# Substitutions in a minibinder against a DUF3368 domain

The starting design is a helical minibinder of 92 residues, modelled against a DUF3368 domain-containing protein from unclassified Candidatus Micrarchaeota.

Target sequence: MKAACNSTPLIYLAKAGELQLLKKLFSTVPITPDVFEEVVSAGKAKGFADASLVEEATKQGWLTVRETGKQHFSAGQLDKSELSAINLALDTKAECLLIDEAPGRLAAKSLGLKCHGTVFIVLSALRKKIISAEHARLILRKIVSAGFRLKPELFAHAYEKTNQ

Starting design: QSAFAFLAEEFGLDESEFDDEDFKEDLLIIFADLFELVVRSASSSELKRIEAALRKMLEETDDEDLKEYFEAFLKILKRRQSKQSSDDDYYQ

Here is the predicted structure of the unmutated complex.
């Protein structure tokens, strides 16, 4: 599966010590210079240990920094990294975009992109037997402890759509 | 679409994933953990919306595996709502 990645899955998988799940699931993962700047450059300036782990993944060559050729989409309410990640997914004809933030997910879905978040990455690793169920539960608790937010509306919104 | 549309869209699962009994059992435990984390920070109005959604899904689904998921979620939600109440005498 070809997948482009936004900042949040990189940050939280790195904080959980599980960045390698992306390599195991997708082999190579493109990110934009804007995503790299947010996670690595700005993160190192703030002393975040996850920044160094993400930088090492780019040096290893499986996490690739790739410019987008053209701006396919623009929306004033998305941050620069989200916008660039959507455009990268369109440029590379990615099968999905790895993104957690609701505005970016909504925009990407409106353009016909499949969107998956950090939880999907963990569940995909479980489904492929890369990790055990106990390991998946540990990862999920680690990312929430590090500040990853699970929104209650997720469960309520799904009901409202299926009831229509 | 049924409650599976929720699981398929958000977590990348489809109905064939529920044919594997070991994977289903793993998912139940994991989703119960995720749901507990979600309701821990939810407001009273969010909890009420979630409860209504779960009860309607439970009434509408014919799938016994999904019923098990929704029943586990309701138990978690009821424990959370009980901890918000000041009337401890009703819970003994």
């Amino acid at each position: 599966m070809k997948a482009a990645c936004n900042s949040t899955p990189l940050i939280y998988l790195a904080k959980a010590g599980e960045l390698q799940l992306l390599k195991k699931l997708f082999s190579t993962v493109p990110i934009t210079p804007d995503v790299f700047e947010e996670v690595v450059s700005a993160g190192k300036a703030k002393g975040f240990a996850d920044a160094s782990l993400v930088e090492e993944a780019t040096k290893q060559g499986w996490l690739t920094v790739r410019e987008t050729g053209k701006q396919h989409f623009s929306a004033g309410q998305l941050d620069k990294s989200e916008l660039s990640a959507i455009n990268l997914a369109l440029d590379t004809k990615a099968e999905c975009l790895l993104i957690d933030e609701a505005p970016g997910r909504l925009a990407a879905k409106s353009l016909g992109l499949k969107c998956h978040g950090t939880v999907f990455i963990v569940l995909s690793a479980l489904r492929k037997k890369i990790i055990s169920a106990e390991h998946a539960r540990l990862i999920l608790r680690k990312i929430v402890s590090a500040g990853f937010r699970l929104k209650p509306e997720l469960f309520a919104h799904a009901y409202e759509k299926t009831n229509q | 679409q049924s409650a599976f549309a929720f699981l398929a869209e958000e977590f990348g699962l489809d109905e064939s994933e529920f044919d594997d009994e070991d994977f289903k059992e793993d998912l139940l435990i994991i989703f119960a953990d995720l749901f507990e984390l979600v309701v821990r920070s939810a407001s009273s109005s969010e909890l009420k919306r979630i409860e209504a959604a779960l009860r309607k899904m439970l009434e509408e689904t014919d799938d016994e595996d999904l019923k098990e998921y929704f029943e586990a979620f309701l138990k978690i939600l009821k424990r959370r709502q009980s901890k918000q109440s000041s009337d401890d005498d009703y819970y003994q």

The binder's third helix lays Leu27, Ile30, Leu34, Phe35 and Val38 against a nonpolar surface that includes target Leu123, Leu140, Leu150 and Phe155. Its first helix reaches target Val119 and Leu154, and its fourth runs along target Pro152, Ala156 and Tyr159. Binder Glu17 forms a salt bridge with target Arg127, and binder Asp33 pairs with target Arg137 and Arg141.

Every structure here is computed, and every effect comes from comparing predicted interfaces rather than from measurement. Each candidate is made from, and judged against, the template, meaning the best design so far.

## 1. Phe23Asp

The binder carrying Phe23Asp is predicted to bind less well than the template. In the third helix, Phe23 rests against target Leu126 and Arg127. Aspartate gives up that packing for a salt bridge with target Lys129, while binder Phe18 comes against Arg127. An exposed charge pair probably cannot repay the loss of an aromatic ring covering nonpolar surface, and Phe23 stays.

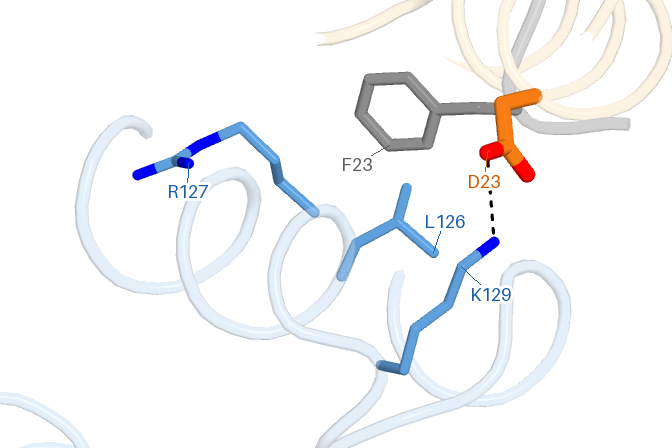
Phe23Asp near target Leu126, Arg127 and Lys129, with the old side chain in gray, the new one in orange and target residues in blue. Only one of the repeated predictions is pictured each time, with dashes for its possible hydrogen bonds; the discussion ignores those that don't recur across predictions.

## 2. Glu10Asp

Glu10Asp is predicted to be neutral for binding. Glu10, in the first helix, lies against target Leu154. The shorter aspartate keeps both the charge and that contact, and also reaches target His157. Either acid seems to serve, so the template is unchanged.

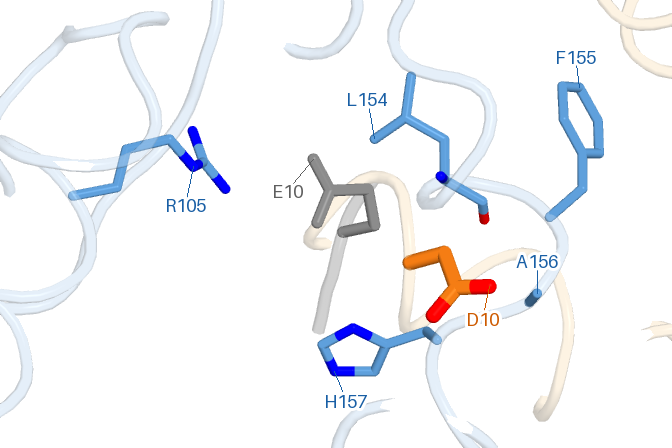
Glu10Asp beside target Leu154 and His157.

## 3. Ala53Trp

Ala53Trp is classed as affinity-neutral in the prediction. Ala53, in the fourth helix, touches target Tyr159, and tryptophan spreads further, onto Phe155 and Ala158. There is evidently room for a large ring, but broader contact brings no computed advantage, and it is not adopted.

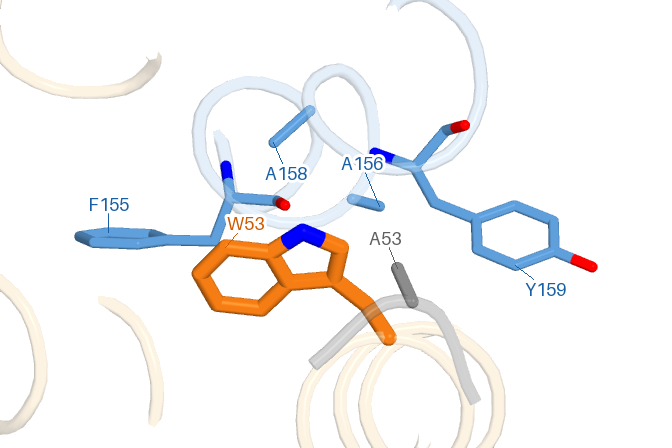
Ala53Trp with target Phe155, Ala158 and Tyr159.

## 4. Leu37Phe and Val38Leu

For Leu37Phe with Val38Leu, the predicted outcome against the template is a wash. Both enlarge third-helix side chains. Position 37 keeps target Val144 and adds Arg141, while position 38 keeps target Leu150, Pro152 and Phe155 and adds Val144.

Elsewhere, binder Leu13 meets target Phe120, binder Ile30 trades target Leu123 for Ala133, and binder Glu46 leaves target Pro152. Gains and losses may cancel, though the two substitutions cannot be judged separately. Neither is kept.

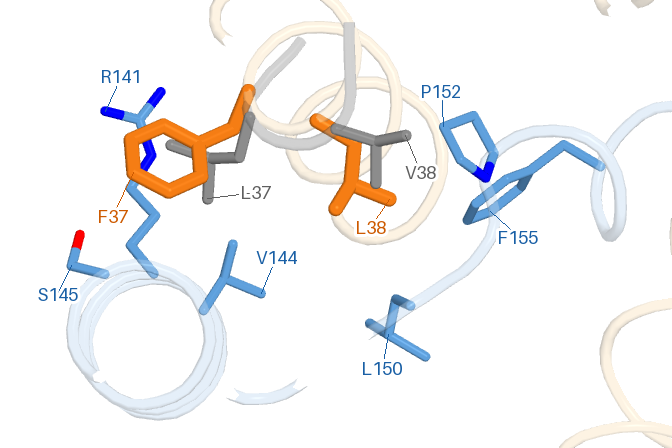
Leu37Phe and Val38Leu near target Arg141, Val144, Leu150, Pro152 and Phe155, with the old binder laid onto the new pose.

## 5. Ala53Gly

Ala53Gly leaves predicted binding essentially unchanged. Without alanine's methyl group, the binder only grazes target Tyr159 here. Since tryptophan also makes no clear difference, this side chain appears to contribute little in the present pose. Alanine remains.

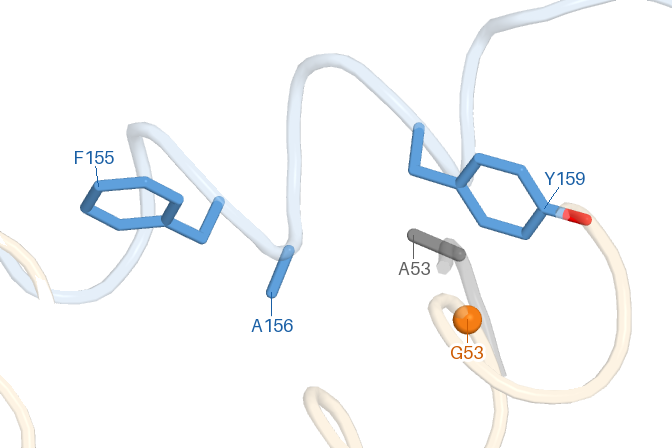
Ala53Gly beside target Tyr159.

## 6. Lys56Leu

The binder is altered by Lys56Leu, and its modelled grip stays about as it was. Lysine and leucine both lean on target Tyr159 from the fourth helix. The contact probably needs only some hydrocarbon, which lysine's long stem already supplies. The template keeps Lys56.

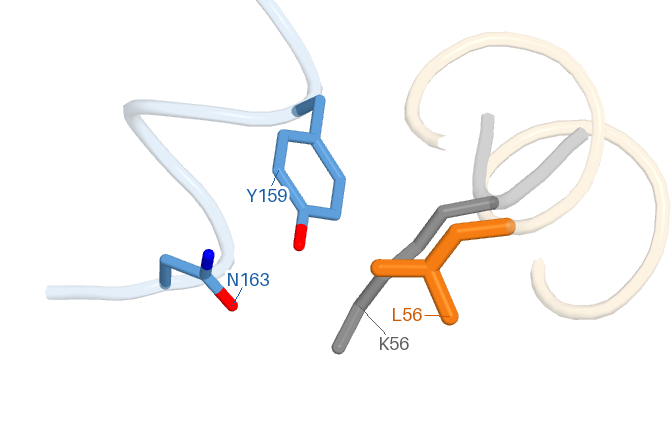
Lys56Leu near target Tyr159 and Asn163, with the old binder laid onto the new pose.

## 7. Met57Gln

With Met57Gln, the binder outperforms the template in predicted binding. Met57, in the fourth helix, packs against target Tyr159, whereas glutamine's amide forms a hydrogen bond to the backbone of target Ala156.

The pose shifts as well. Binder Leu34, Leu37 and Leu54 gain contact with target Phe155, Arg141 and Ala156, respectively, while binder Phe6, Glu46 and Lys56 lose contacts. The benefit may come from the hydrogen bond, the new seating or both. This candidate becomes the template.

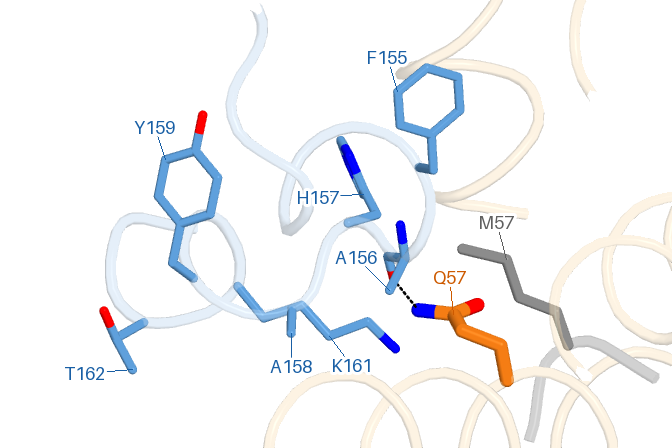
Met57Gln with target Phe155, Ala156 and Tyr159.

## 8. Phe11Leu

Phe11Leu is computed to be unfavorable for binding. Both side chains touch target Val119 from the first helix, but nearby binder Phe6 leaves target Leu154 for Lys161. The smaller leucine may fill this nonpolar site less fully and let the helix settle differently. Phe11 is retained.

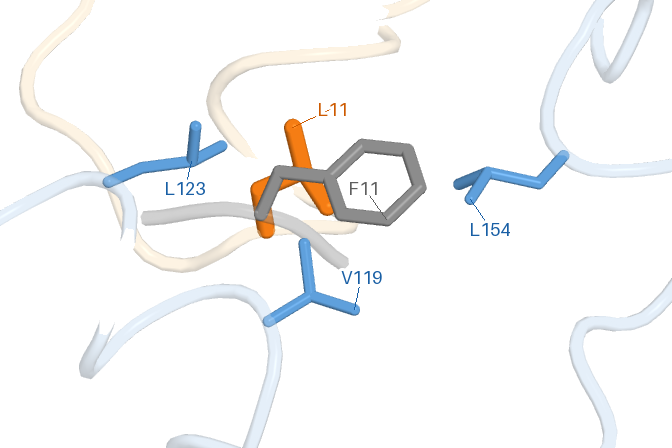
Phe11Leu among target Val119, Leu123 and Leu154.

## 9. Phe73Leu

The prediction marks Phe73Leu as affinity-enhancing. Position 73, in the fifth helix, contacts target Phe155 before and after. Around it, binder Phe6 gains target Tyr159 and binder Tyr69 forms a hydrogen bond to the backbone of target Phe155, while binder Gln57 loses its bond to target Ala156.

A smaller side chain may let the neighbors fit more comfortably, although the contacts do not establish this. Leu73 joins Gln57 in the template.

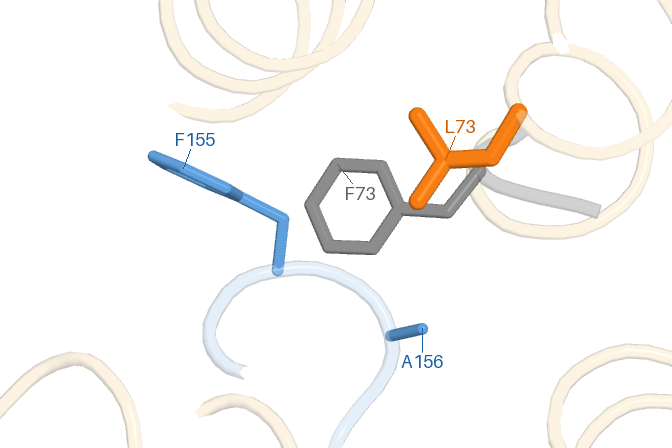
Phe73Leu beside target Phe155 and Ala156.

## 10. Leu34Phe

Relative to the template, the predicted result of Leu34Phe is a large loss. Leu34 sits in the middle of the third helix, nestled among target Leu140, Leu150 and Phe155. With phenylalanine, the binder cannot be placed reliably, so there are no new contacts to interpret. The likely reason is that a rigid ring overfills a site suited to leucine. Leu34 stays.

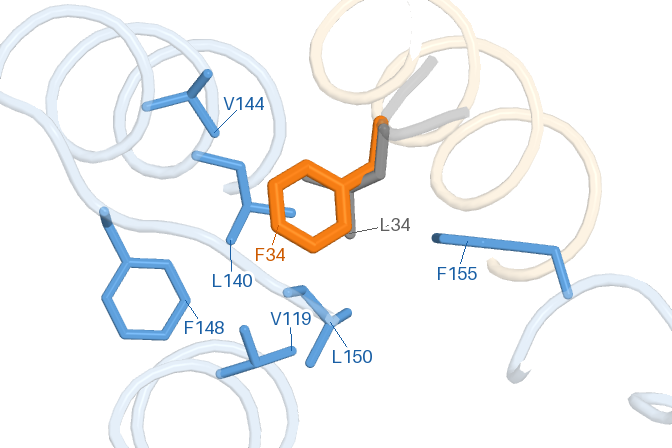
Leu34Phe at the site lined by target Leu140, Leu150 and Phe155.

## 11. Ile30Arg and Ala53Thr

Together, Ile30Arg and Ala53Thr greatly weaken predicted binding. In the template, binder Ile30 lies against target Arg137 and binder Ala53 against target Ala158. The candidate has no trustworthy binding pose and is discarded.

Arg30 is the natural suspect, since it puts a positive charge beside a target arginine and position 53 accepts very different sizes in earlier candidates. Those precede a shift in pose, however, and neither substitution is tested alone.

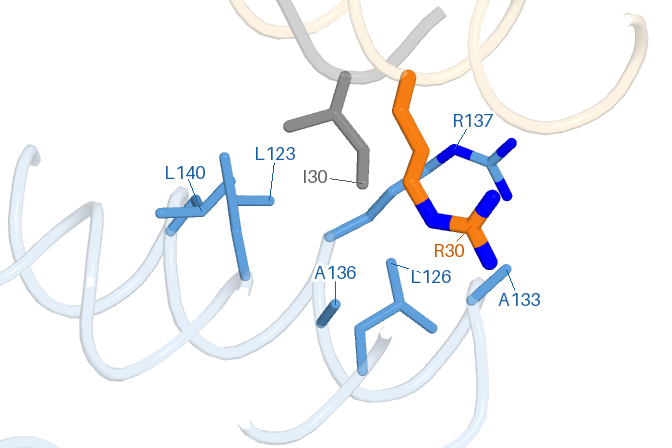
The Ile30Arg site with target Leu123, Ala133, Arg137 and Leu140.

## 12. Ala3Leu

The binder receives Ala3Leu, and its predicted hold on the target loosens. Ala3, early in the first helix, only brushes target His157. Leucine packs against target Tyr159, which binder Gln57 and Phe70 now also engage.

Meanwhile, binder Phe31 and Leu34 lose target Phe155, and binder Leu54 loses target Ala156. New contact at the edge seems to come at the expense of more central packing. The template keeps Ala3.

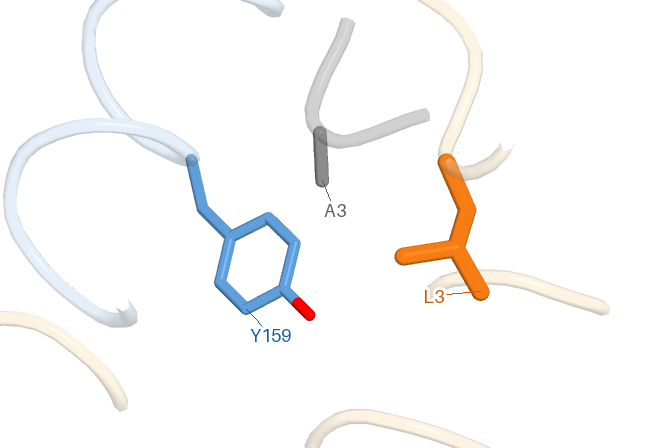
Ala3Leu beside target Tyr159, with the old binder laid onto the new pose.

## 13. Glu17Asp

The candidate bearing Glu17Asp is expected to bind better than the template. Glu17, in the second helix, both packs against target Arg127 and forms a salt bridge with it. Aspartate keeps only the salt bridge, and binder Phe6 loses target Leu154.

These contacts do not explain the gain, though a shorter, less flexible acid may be easier to hold in place. Asp17 is carried forward.

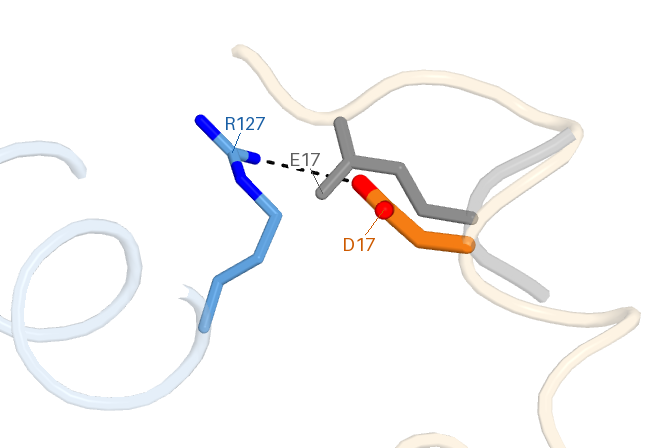
Glu17Asp facing target Arg127.

## 14. Phe6Tyr and Lys67Arg

Phe6Tyr with Lys67Arg is predicted to favor binding. In the first helix, Phe6 lies on target Tyr159, whereas tyrosine lies on His157 and Ala158. Position 67, in the fifth helix, has no lasting target contact with either side chain.

The pose shifts. Binder Asp20 gains a salt bridge with target Arg127, and binder Phe11 and Phe35 gain target Leu154 and Tyr159, respectively. Binder Phe31 loses target Leu123 and Phe155, and binder Leu34 also leaves Phe155. Tyr6 is closer to the target, but the credit belongs to the pair, and both enter the template.

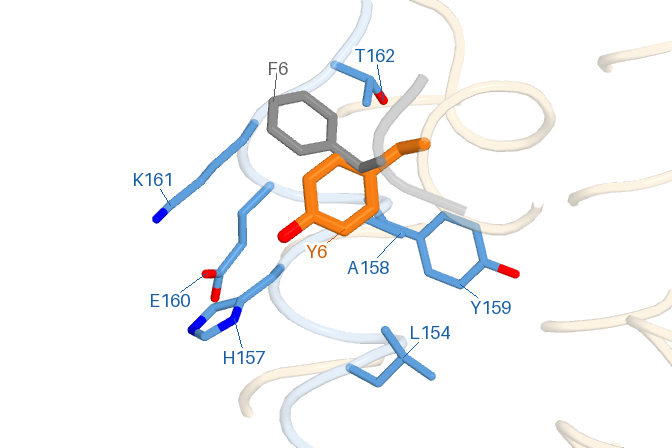
The Phe6Tyr site with target His157, Ala158 and Tyr159.

## 15. Arg49Ala and Ser85Ala

Arg49Ala with Ser85Ala is classed as affinity-reducing in the prediction. From the fourth helix, Arg49 packs against target Ala156, forms a hydrogen bond with His157 and makes a salt bridge with Glu160. Alanine keeps none of these. Position 85, in the fifth helix, has no steady partner on the target either way.

The pose moves, with binder Phe11 and Phe31 gaining contacts while binder Ala3 and Leu7 lose some. Removing the arginine is the likelier cause, though it is not isolated. Neither substitution is kept.

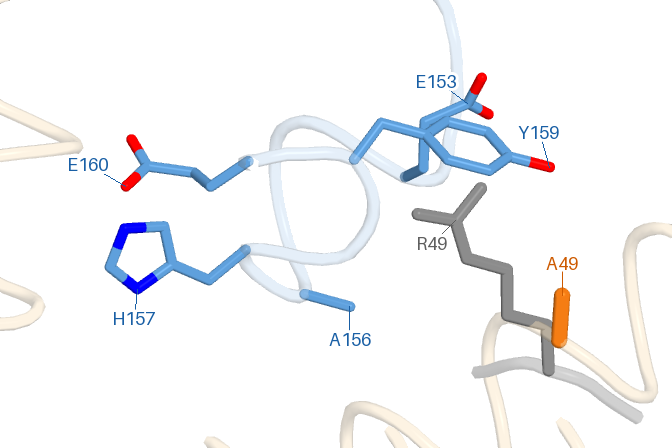
The Arg49Ala site with target Ala156, His157 and Glu160.

## The final design and what the target favors

The best design overall is candidate 14, which carries Phe6Tyr, Glu17Asp, Met57Gln, Lys67Arg and Phe73Leu. It is predicted to bind far better than the starting design, and its interface is modelled with confidence.

Final design: QSAFAYLAEEFGLDESDFDDEDFKEDLLIIFADLFELVVRSASSSELKRIEAALRKQLEETDDEDLREYFEALLKILKRRQSKQSSDDDYYQ

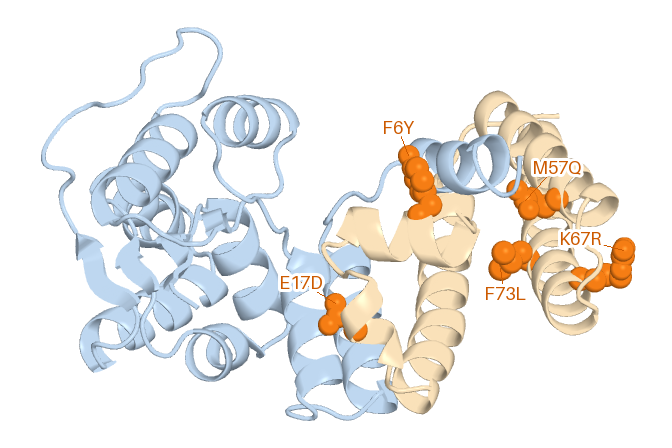
The whole final complex, with the target in pale blue, the binder in pale orange and side chains that differ from the start as orange spheres.

The predictions favor a closely fitted nonpolar center. Binder Leu34 suits target Leu140 and Leu150, while phenylalanines at binder positions 11 and 23 cover target Val119, Leu123 and Leu126. Binder Ile30 contributes alongside them, and leucine is preferred to phenylalanine at position 73, where it ends up against target Tyr159.

Around this center, the modelled interface pairs complementary polar groups. Binder Asp17 and Asp20 meet target Arg127, binder Asp33 meets Arg137 and Arg141, and binder Arg49 meets His157 and Glu160. Binder Gln57 finishes with hydrogen bonds to target Thr162, Asn163 and the backbone of Tyr159.

The predictions argue against extra bulk at binder positions 3 and 34, and against giving up the rings at 11 and 23. Less certainly, they warn against a positive charge at 30 or removing the one at 49. Added contact at 10, 37, 38 and 53 brings no clear gain as tested, so fit appears to matter more to this target than the amount of surface touched.